Scientist: The target is the DUF2383 domain-containing protein from Gemmatimonadota: MAPSRSSAAARTDEPSAADQGPLVFSDTLARTAAETCRQHERLSKLMALAVSTNELQAAHAMVDTIDLALAEAVKDFEKKCAKVPVAEAGDVRTTANAMWLAAREYLRRHSIAERASRLITQGDDTLGDLHFEYELEASALLGLKQATNNYQKLRPDTRS

The starting minibinder is: MSAAEEAAFLLRLLLRHIPWIRAQPEDDRRHHDPDDPDYRRRIRRSEREAAVLEEIADELFAILKELRREERERERERER

The two are predicted to dock like this:
């Protein structure tokens, strides 16, 4: 038992998390974050074109879908990458961590704004408070766009 | 979807995305100079677009309130 398990532990069935984890998860996070930004931009263009409500609903549903995928990518990166302290982080790891933090902040602001939207719109004239929460969400999304672009400059394959 | 539900959806959608439209040119990856004329022109364009959409949101809010009032009136008439 022990010699066999020692031999099995020395085989390739124990790939190092450091060998695979950071780049797979950070690249996925970057692609998902970039898609989030693109879907928001697409929805904004559709609103400017005054397309039908059905088309706007479909575009908004796509934003919702990518927000869920972003939340999954954030959780995966946190689990596999963010918990590993790095005293000598290179540029890729540093920009990945910044992107991860920006994605977390966007998702947090979105949750707050969505909650405020539900509590406020039921006959209250506090559109100003809702405007404020959406301004914070938009600022966080812009921060995510910037952090994602910085990462993609170092990992250009994630742009496609 | 009722007319009131549709107006409410459009209102929420506008309110969510107006600040995103306004924020886009400030952090364009190619523009770090606040005095760049192209950058300033894009900011002004985005501000004008956002202002138009804000007026539309205000009108939708008024329309939504009227639609909800009309629905309540029709409900009362049916109950009589």
């Amino acid at each position: 038992m022990a010699p066999s398990r020692s031999s099995a532990a020395a085989r390739t069935d124990e790939p190092s998390a450091a060998d695979q984890g950071p780049l797979v998860f950070s690249d996925t996070l970057a692609r998902t974050a970039a898609e989030t930004c693109r879907q928001h931009e697409r929805l904004s263009k559709l609103m400017a074109l005054a397309v039908s409500t059905n088309e706007l609903q479909a575009a908004h549903a796509m934003v919702d879908t990518i927000d869920l995928a972003l939340a999954e990518a954030v959780k995966d990166f946190e689990k596999k990458c963010a918990k590993v302290p790095v005293a000598e982080a290179g540029d890729v790891r540093t920009t990945a961590n910044a992107m991860w933090l920006a994605a977390r902040e966007y998702l947090r602001r979105h949750s707050i704004a969505e909650r405020a939207s539900r509590l406020i719109t039921q006959g209250d004239d506090t559109l100003g408070d809702l405007h404020f929460e959406y301004e914070l969400e938009a600022s966080a999304l812009l921060g995510l766009k910037q952090a994602t672009n910085n990462y993609q400059k170092l990992r250009p394959d994630t742009r496609s | 979807m009722s007319a009131a539900e549709e107006a409410a959806f459009l209102l929420r959608l506008l309110l969510r995305h107006i600040p995103w439209i306004r924020a886009q040119p400030e952090d364009d990856r190619r523009h770090h100079d606040p005095d760049d004329p192209d950058y300033r022109r894009r900011i002004r364009r985005s501000e004008r677009e956002a202002a138009v959409l804000e007026e539309i949101a205000d009108e939708l809010f008024a329309i939504l309130k009227e639609l909800r009032r009309e629905e309540r009136e029709r409900e009362r008439e049916r109950e009589r």

Colleague: Every structure and outcome here is a model's prediction, with no experimental test behind it.

Scientist: Take leucine 13 to alanine with tryptophan 20 to glutamate, in the binder's first helix. Leu13 rests against target Leu43, Met47, Leu56 and His60, and Trp20 against His40, Leu141 and Leu142. What happens?

Colleague: The variant ranks lower than the start. Ala13 reaches only target Met47, and Glu20 trades packing for a hydrogen bond to Ser44. Lost hydrophobic contact probably hurts, though either mutation could be responsible.

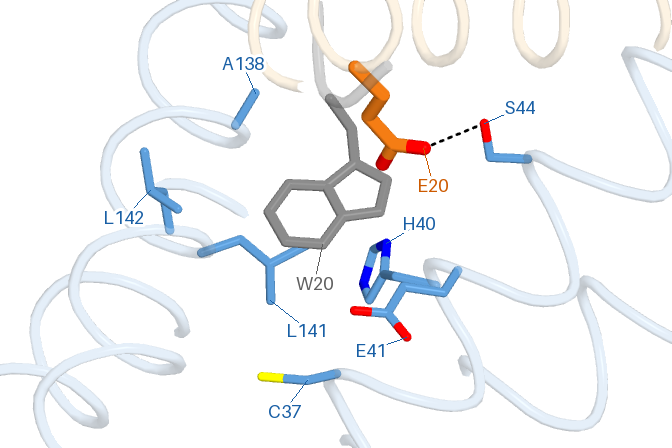
Tryptophan 20 to glutamate near target His40, Ser44 and Leu141, with the old side chain gray, the new orange and target residues blue. Here and below, any dashes link polar atoms that lie close in one sampled model; a bond that most other predictions lack is treated as absent in the text.

Scientist: What about arginine 16 to glutamine with tryptophan 20 to leucine? Arg16 forms salt bridges with target Asp67 and Glu137, hydrogen-bonds to Tyr106 and His110, and touches Tyr134.

Colleague: That pair is predicted to bind more tightly and becomes the current lead. Gln16 stays against target Tyr134 and hydrogen-bonds to Glu137, while Leu20 sits on Ala138. Smaller side chains may seat the helix more comfortably, but their effects can't be separated.

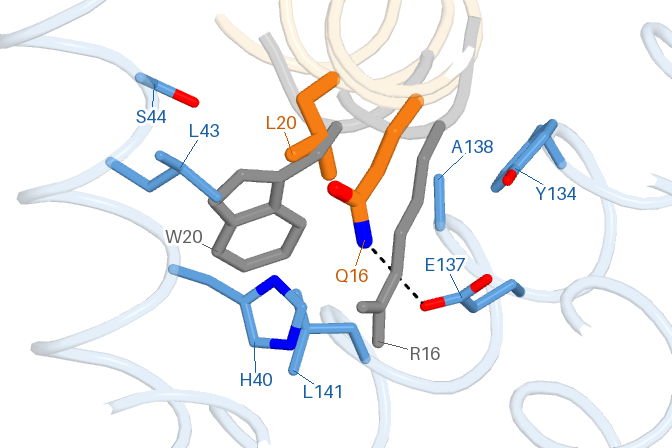
Arginine 16 to glutamine and tryptophan 20 to leucine, with target Tyr134, Glu137 and Ala138.

Scientist: In the binder's second helix, Phe61 meets target Ile120, Asp125, Thr126 and Leu127. How does phenylalanine 61 to histidine fare?

Colleague: It ranks about level with the current lead, so Phe61 stays. Histidine still touches target Asp125 and Leu127, suggesting that a smaller ring can serve.

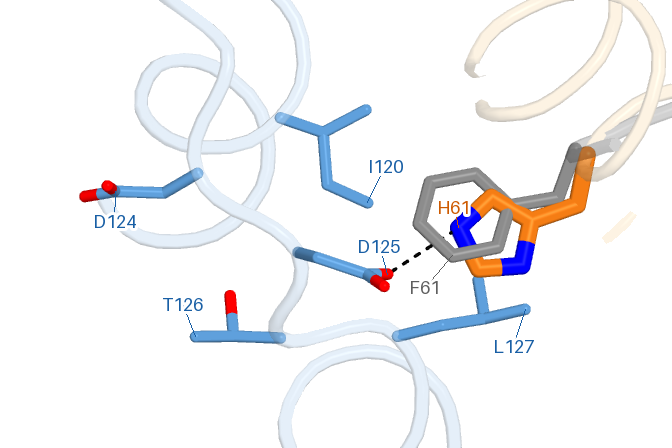
Phenylalanine 61 to histidine beside target Ile120, Asp125 and Leu127.

Scientist: And aspartate 27 to phenylalanine? The binder's Asp27 has a salt bridge to target Lys145.

Colleague: Predicted binding is essentially unchanged, and the mutation isn't kept. The ring lies against target Leu142, Lys145 and Gln146, perhaps making up for the lost charge pair.

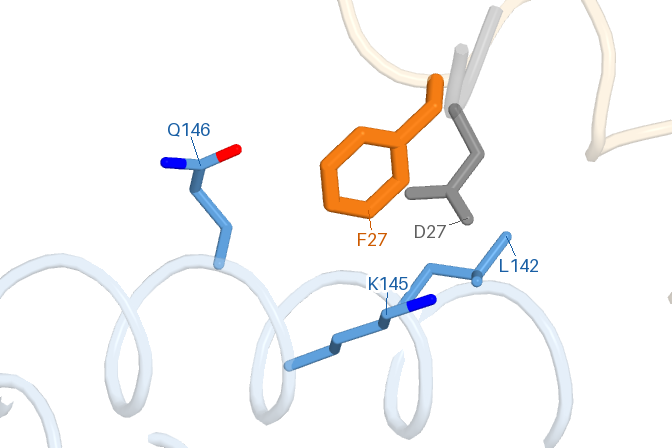
Aspartate 27 to phenylalanine near target Leu142, Lys145 and Gln146.

Scientist: Binder Gln16 touches target Tyr134 and hydrogen-bonds to Glu137. What does glutamine 16 to phenylalanine do?

Colleague: It scores below the current lead. Phe16 contacts target His40, Tyr134, Glu137, Ala138 and Leu141, but the hydrogen bond is gone. Covering a charged carboxylate without offering it a polar partner may cost more than the extra packing returns.

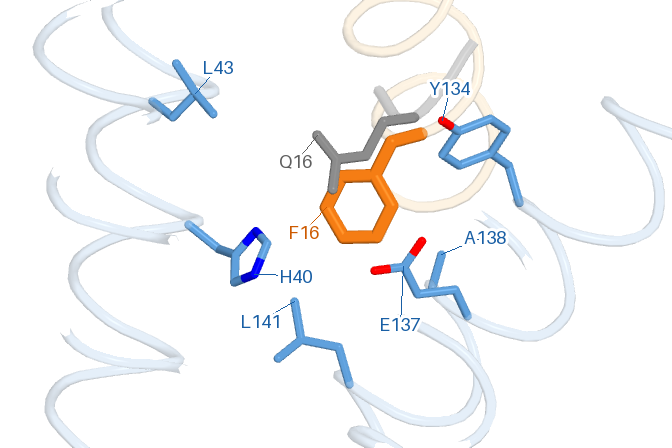
Glutamine 16 to phenylalanine among target His40, Tyr134, Glu137 and Leu141.

Scientist: How about leucine 20 to serine, where the binder rests on target Ala138?

Colleague: That is a predicted loss. Ser20 hydrogen-bonds to target Ser44, as glutamate does, and leaves Ala138. The position seems to need nonpolar bulk, since a new hydrogen bond often just replaces one to water.

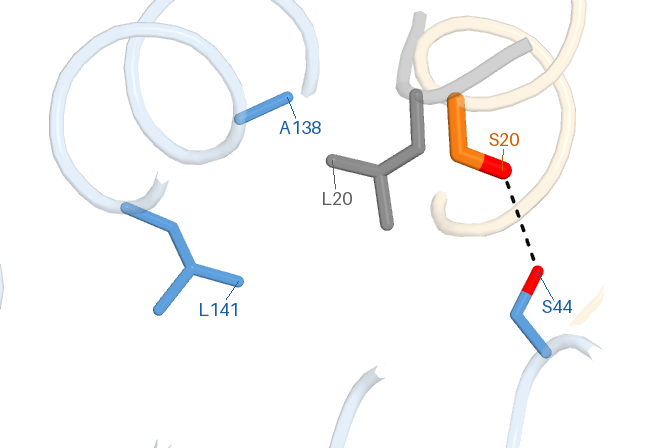
Leucine 20 to serine with target Ser44, Ala138 and Leu141.

Scientist: Suppose the mutation is glutamine 16 to isoleucine, again beside target Tyr134 and Glu137?

Colleague: The variant is predicted to bind more weakly. Ile16 keeps target Tyr134 but cannot hydrogen-bond to Glu137. Together with phenylalanine, this suggests a preference for a polar side chain here.

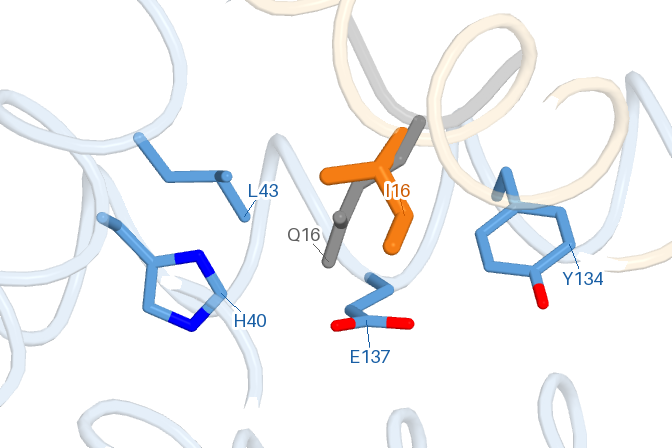
Glutamine 16 to isoleucine near target Tyr134 and Glu137.

Scientist: The binder's Pro19 lies against target Tyr134, Glu135 and Ala138. What comes of proline 19 to asparagine?

Colleague: By the model, it is less likely to bind. Asn19 retains target Tyr134 and Glu135 and adds a hydrogen bond to His131, but loses Ala138. A polar amide may be awkward to bury in this close space.

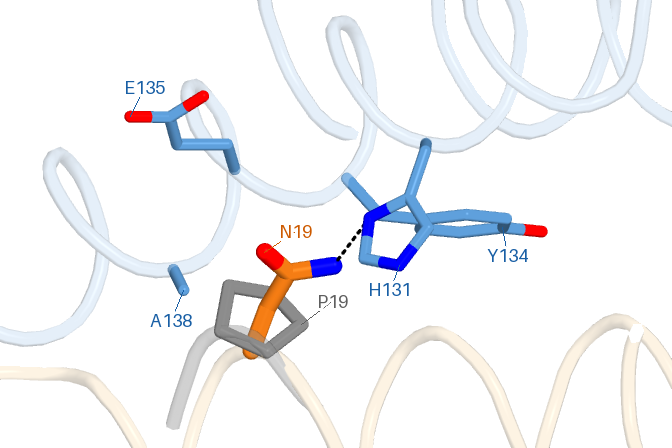
Proline 19 to asparagine with target His131, Tyr134, Glu135 and Ala138.

Scientist: Consider glutamine 16 to asparagine with alanine 23 to phenylalanine. Gln16 engages target Tyr134 and Glu137, while Ala23 only grazes Leu142.

Colleague: The ranking hardly moves, and the current lead stands. Asn16 keeps target Tyr134 without the Glu137 bond, and Phe23 meets Ala138 and Ser139. Either a small polar residue suffices at 16, or the new ring offsets a loss.

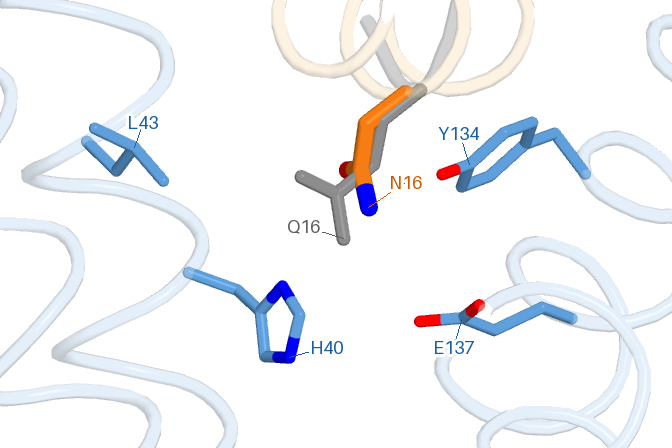
Glutamine 16 to asparagine beside target Tyr134 and Glu137.

Scientist: What of arginine 12 to lysine with aspartate 27 to serine? Arg12 touches target Ser117, near the similarly charged Arg118, and Asp27 pairs with target Lys145.

Colleague: There is no clear predicted gain or loss, so neither is kept. Lys12 hydrogen-bonds to target His60 and forms a salt bridge with Glu114, while Ser27 hydrogen-bonds to Lys145. The charge pair gained may balance the one surrendered.

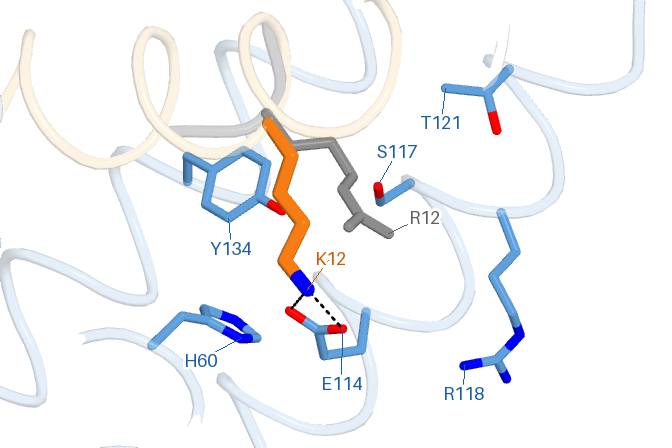
Arginine 12 to lysine among target His60, Glu114, Ser117 and Arg118.

Scientist: Binder Arg68, in the second helix, touches target Thr121 and Gln122 and hydrogen-bonds to the Thr121 backbone. And with arginine 68 to methionine?

Colleague: It scores alongside the current lead, which stays. Met68 still leans on target Thr121, so the backbone bond appears dispensable.

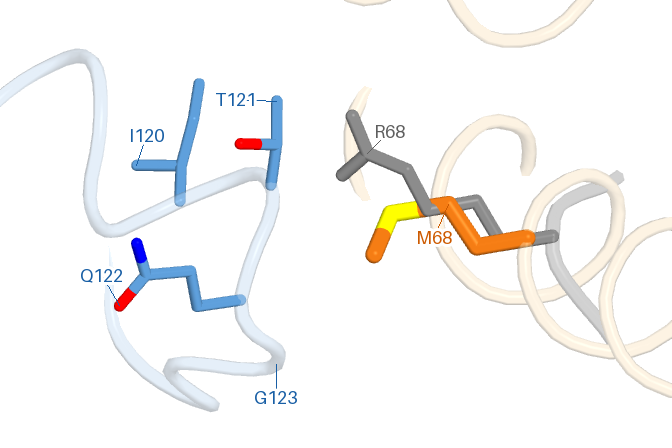
Arginine 68 to methionine near target Thr121 and Gln122.

Scientist: How does leucine 15 to glutamate do? The binder's Leu15 nestles against target Leu130, His131 and Tyr134.

Colleague: It ranks far lower. Glu15 keeps those neighbours, adds target Leu127 and hydrogen-bonds to His131. The likely trouble is stripping water from a charge in largely hydrophobic surroundings, a cost that added contacts need not repay.

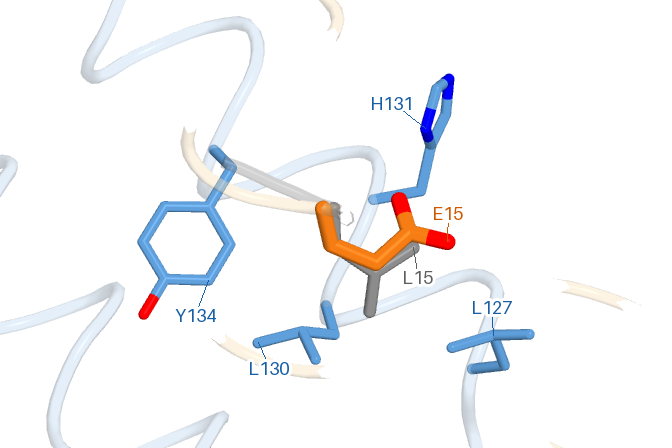
Leucine 15 to glutamate among target Leu127, Leu130, His131 and Tyr134.

Scientist: Take leucine 13 to alanine with arginine 68 to glutamine. Leu13 covers target Leu43, Met47, Leu56 and His60, and Arg68 reaches Thr121 and Gln122.

Colleague: Weaker binding is predicted. Ala13 again keeps only target Met47, and Gln68 merely brushes Ile120, Thr121 and Gly123. Since position 68 tolerates methionine, I suspect the missing leucine, although this variant doesn't isolate it.

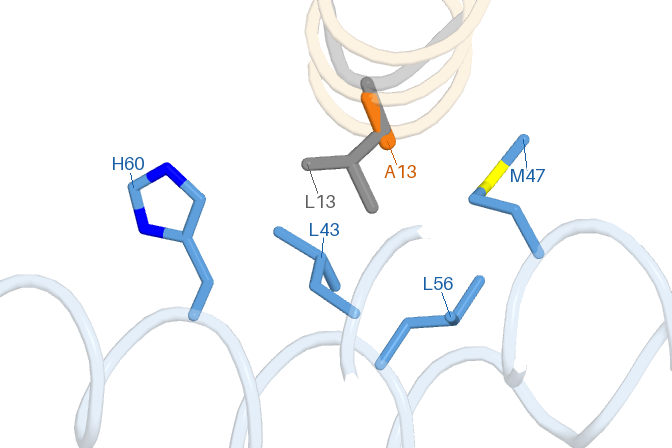
Leucine 13 to alanine facing target Leu43, Met47, Leu56 and His60.

Scientist: What about leucine 14 to tryptophan with aspartate 27 to phenylalanine? Leu14 touches target Met47, and Asp27 pairs with Lys145.

Colleague: This variant scores below the current lead. Trp14 still meets only target Met47, Phe27 touches Leu142, and binder Leu15 loses target His131. Phe27 alone is neutral in this background, so the bulky tryptophan probably disturbs the fit.

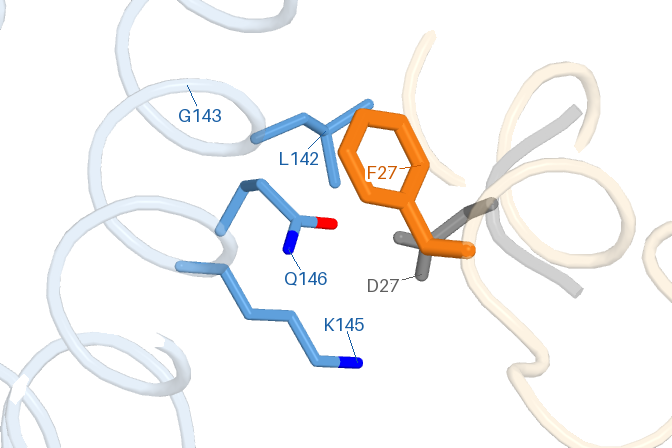
Aspartate 27 to phenylalanine alongside target Leu142, Lys145 and Gln146.

Scientist: And proline 19 to alanine, where the binder faces target Tyr134, Glu135 and Ala138?

Colleague: That is a predicted gain, and Ala19 joins the current lead. It keeps target Tyr134 and Glu135. Binder His17 gains target Ala48 and a hydrogen bond to the Ser44 backbone, although binder Asp27 loses its salt bridge. Alanine stays small while supplying the backbone NH that proline lacks, which probably suits the helix.

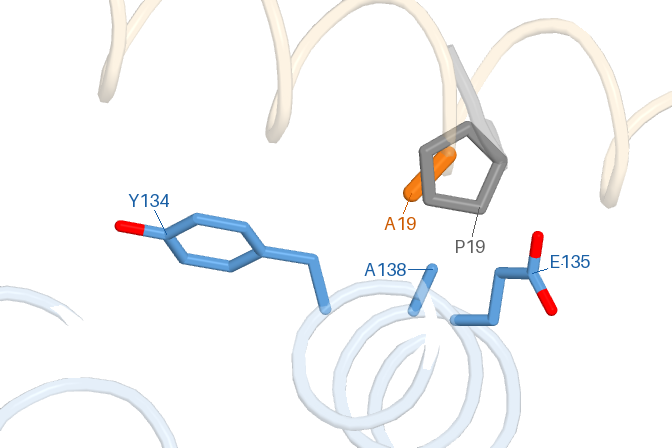
Proline 19 to alanine beside target Tyr134, Glu135 and Ala138.

Scientist: Binder Leu13 now touches target Leu43 and Leu56, and Leu14 touches Met47. What follows from leucine 13 to valine with leucine 14 to alanine?

Colleague: The model makes binding less likely. Val13 contacts target Leu43 and Met47 but misses Leu56, and Ala14 scarcely reaches Met47. Shortening both presumably leaves this hydrophobic patch poorly covered.

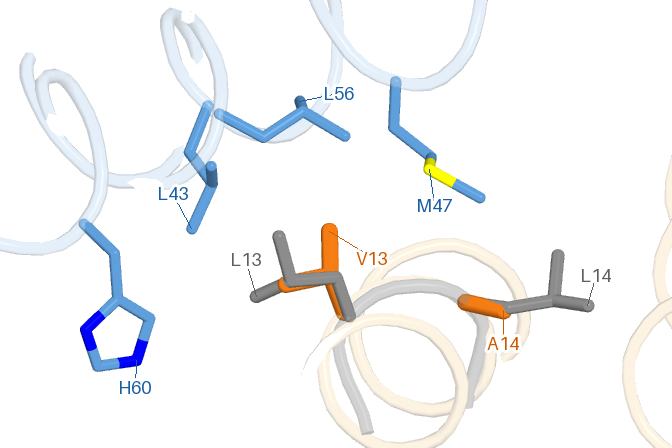
Leucine 13 to valine and leucine 14 to alanine, with target Leu43, Met47 and Leu56.

Scientist: How about leucine 13 to methionine with alanine 19 to phenylalanine? Leu13 sits on target Leu43 and Leu56, and Ala19 on Tyr134 and Glu135.

Colleague: The predicted loss is large. Met13 touches target Leu43 and His60, and Phe19 adds His131. Binder Leu20 loses target Ala138, and binder Arg22 loses its salt bridge to Glu135. The ring may wedge the helices apart, though methionine could contribute too.

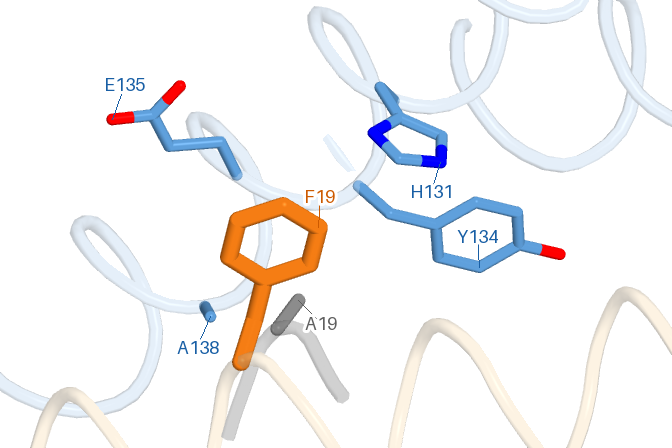
Alanine 19 to phenylalanine near target His131, Tyr134 and Glu135.

Scientist: Consider leucine 15 to valine with aspartate 27 to phenylalanine. Leu15 now contacts target Leu127, Leu130, His131 and Tyr134, while Asp27 just skims Leu142.

Colleague: It ranks higher, and both mutations enter the current lead. Val15 keeps target Leu130, His131 and Tyr134, and Phe27 lies along Leu142, Lys145 and Gln146. Binder Arg12 gains a salt bridge to target Glu114 and hydrogen bonds to His60 and Tyr134. Valine may let the helix settle, and replacing Asp27 no longer sacrifices a salt bridge, so either could help.

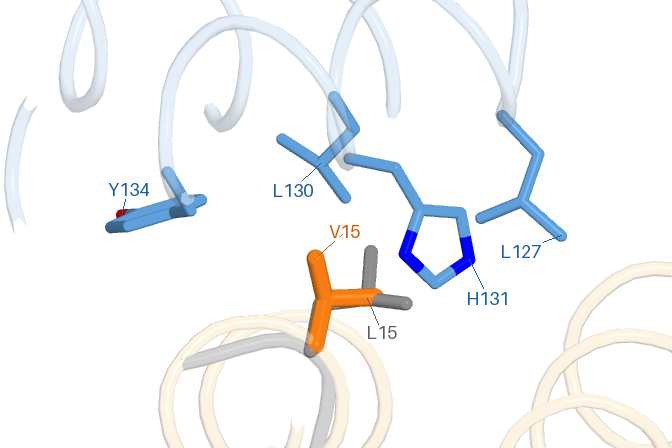
Leucine 15 to valine among target Leu127, Leu130, His131 and Tyr134.

Scientist: The binder's Ala8 touches target Thr121. What does alanine 8 to leucine do?

Colleague: It scores about the same and isn't kept. Leu8 makes only glancing contact with target Ser117 and Ile120, so its extra bulk seems to find little use.

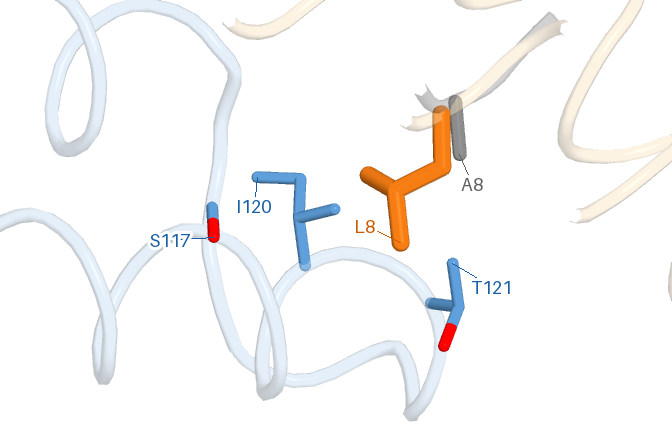
Alanine 8 to leucine near target Ser117, Ile120 and Thr121.

Scientist: Which design is best overall?

Colleague: The one carrying leucine 15 to valine, arginine 16 to glutamine, proline 19 to alanine, tryptophan 20 to leucine and aspartate 27 to phenylalanine. It ranks far above the start, and its interface is predicted with confidence.

Its sequence is: MSAAEEAAFLLRLLVQHIALIRAQPEFDRRHHDPDDPDYRRRIRRSEREAAVLEEIADELFAILKELRREERERERERER

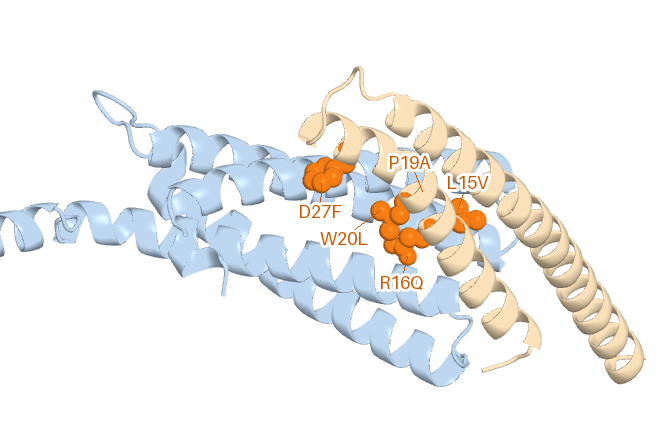
The whole final complex, with the target pale blue, the binder pale orange and side chains that differ from the start as orange spheres.

Scientist: So what does this target want from a binder?

Colleague: The predictions favor an interface carried by the binder's first helix, with nonpolar side chains sized to fit. Binder Phe9, Leu13 and Leu14 cover the target patch around Leu43, Met47 and Leu56. Leucine looks the safest choice at 13 and 14, though that evidence comes from paired mutations. Position 15 suits a compact hydrophobic residue against target Leu130 and Tyr134, position 19 a small helix former, and position 20 a leucine on target Ala138.

Polar groups are favored where the target offers partners: binder Gln16 by target Glu137, Arg12 by Glu114 and His60, and His17 by Ser44. Binder positions 8, 27, 61 and 68 appear more forgiving.

The predictions argue against a negative charge at 15, hydrophobic replacements at 16, polar ones at 20, asparagine at 19, and probably large rings at 14 or 19. Extra contacts alone are a poor guide, since a side chain can touch more of the target and still rank lower when its size or polarity doesn't match the site.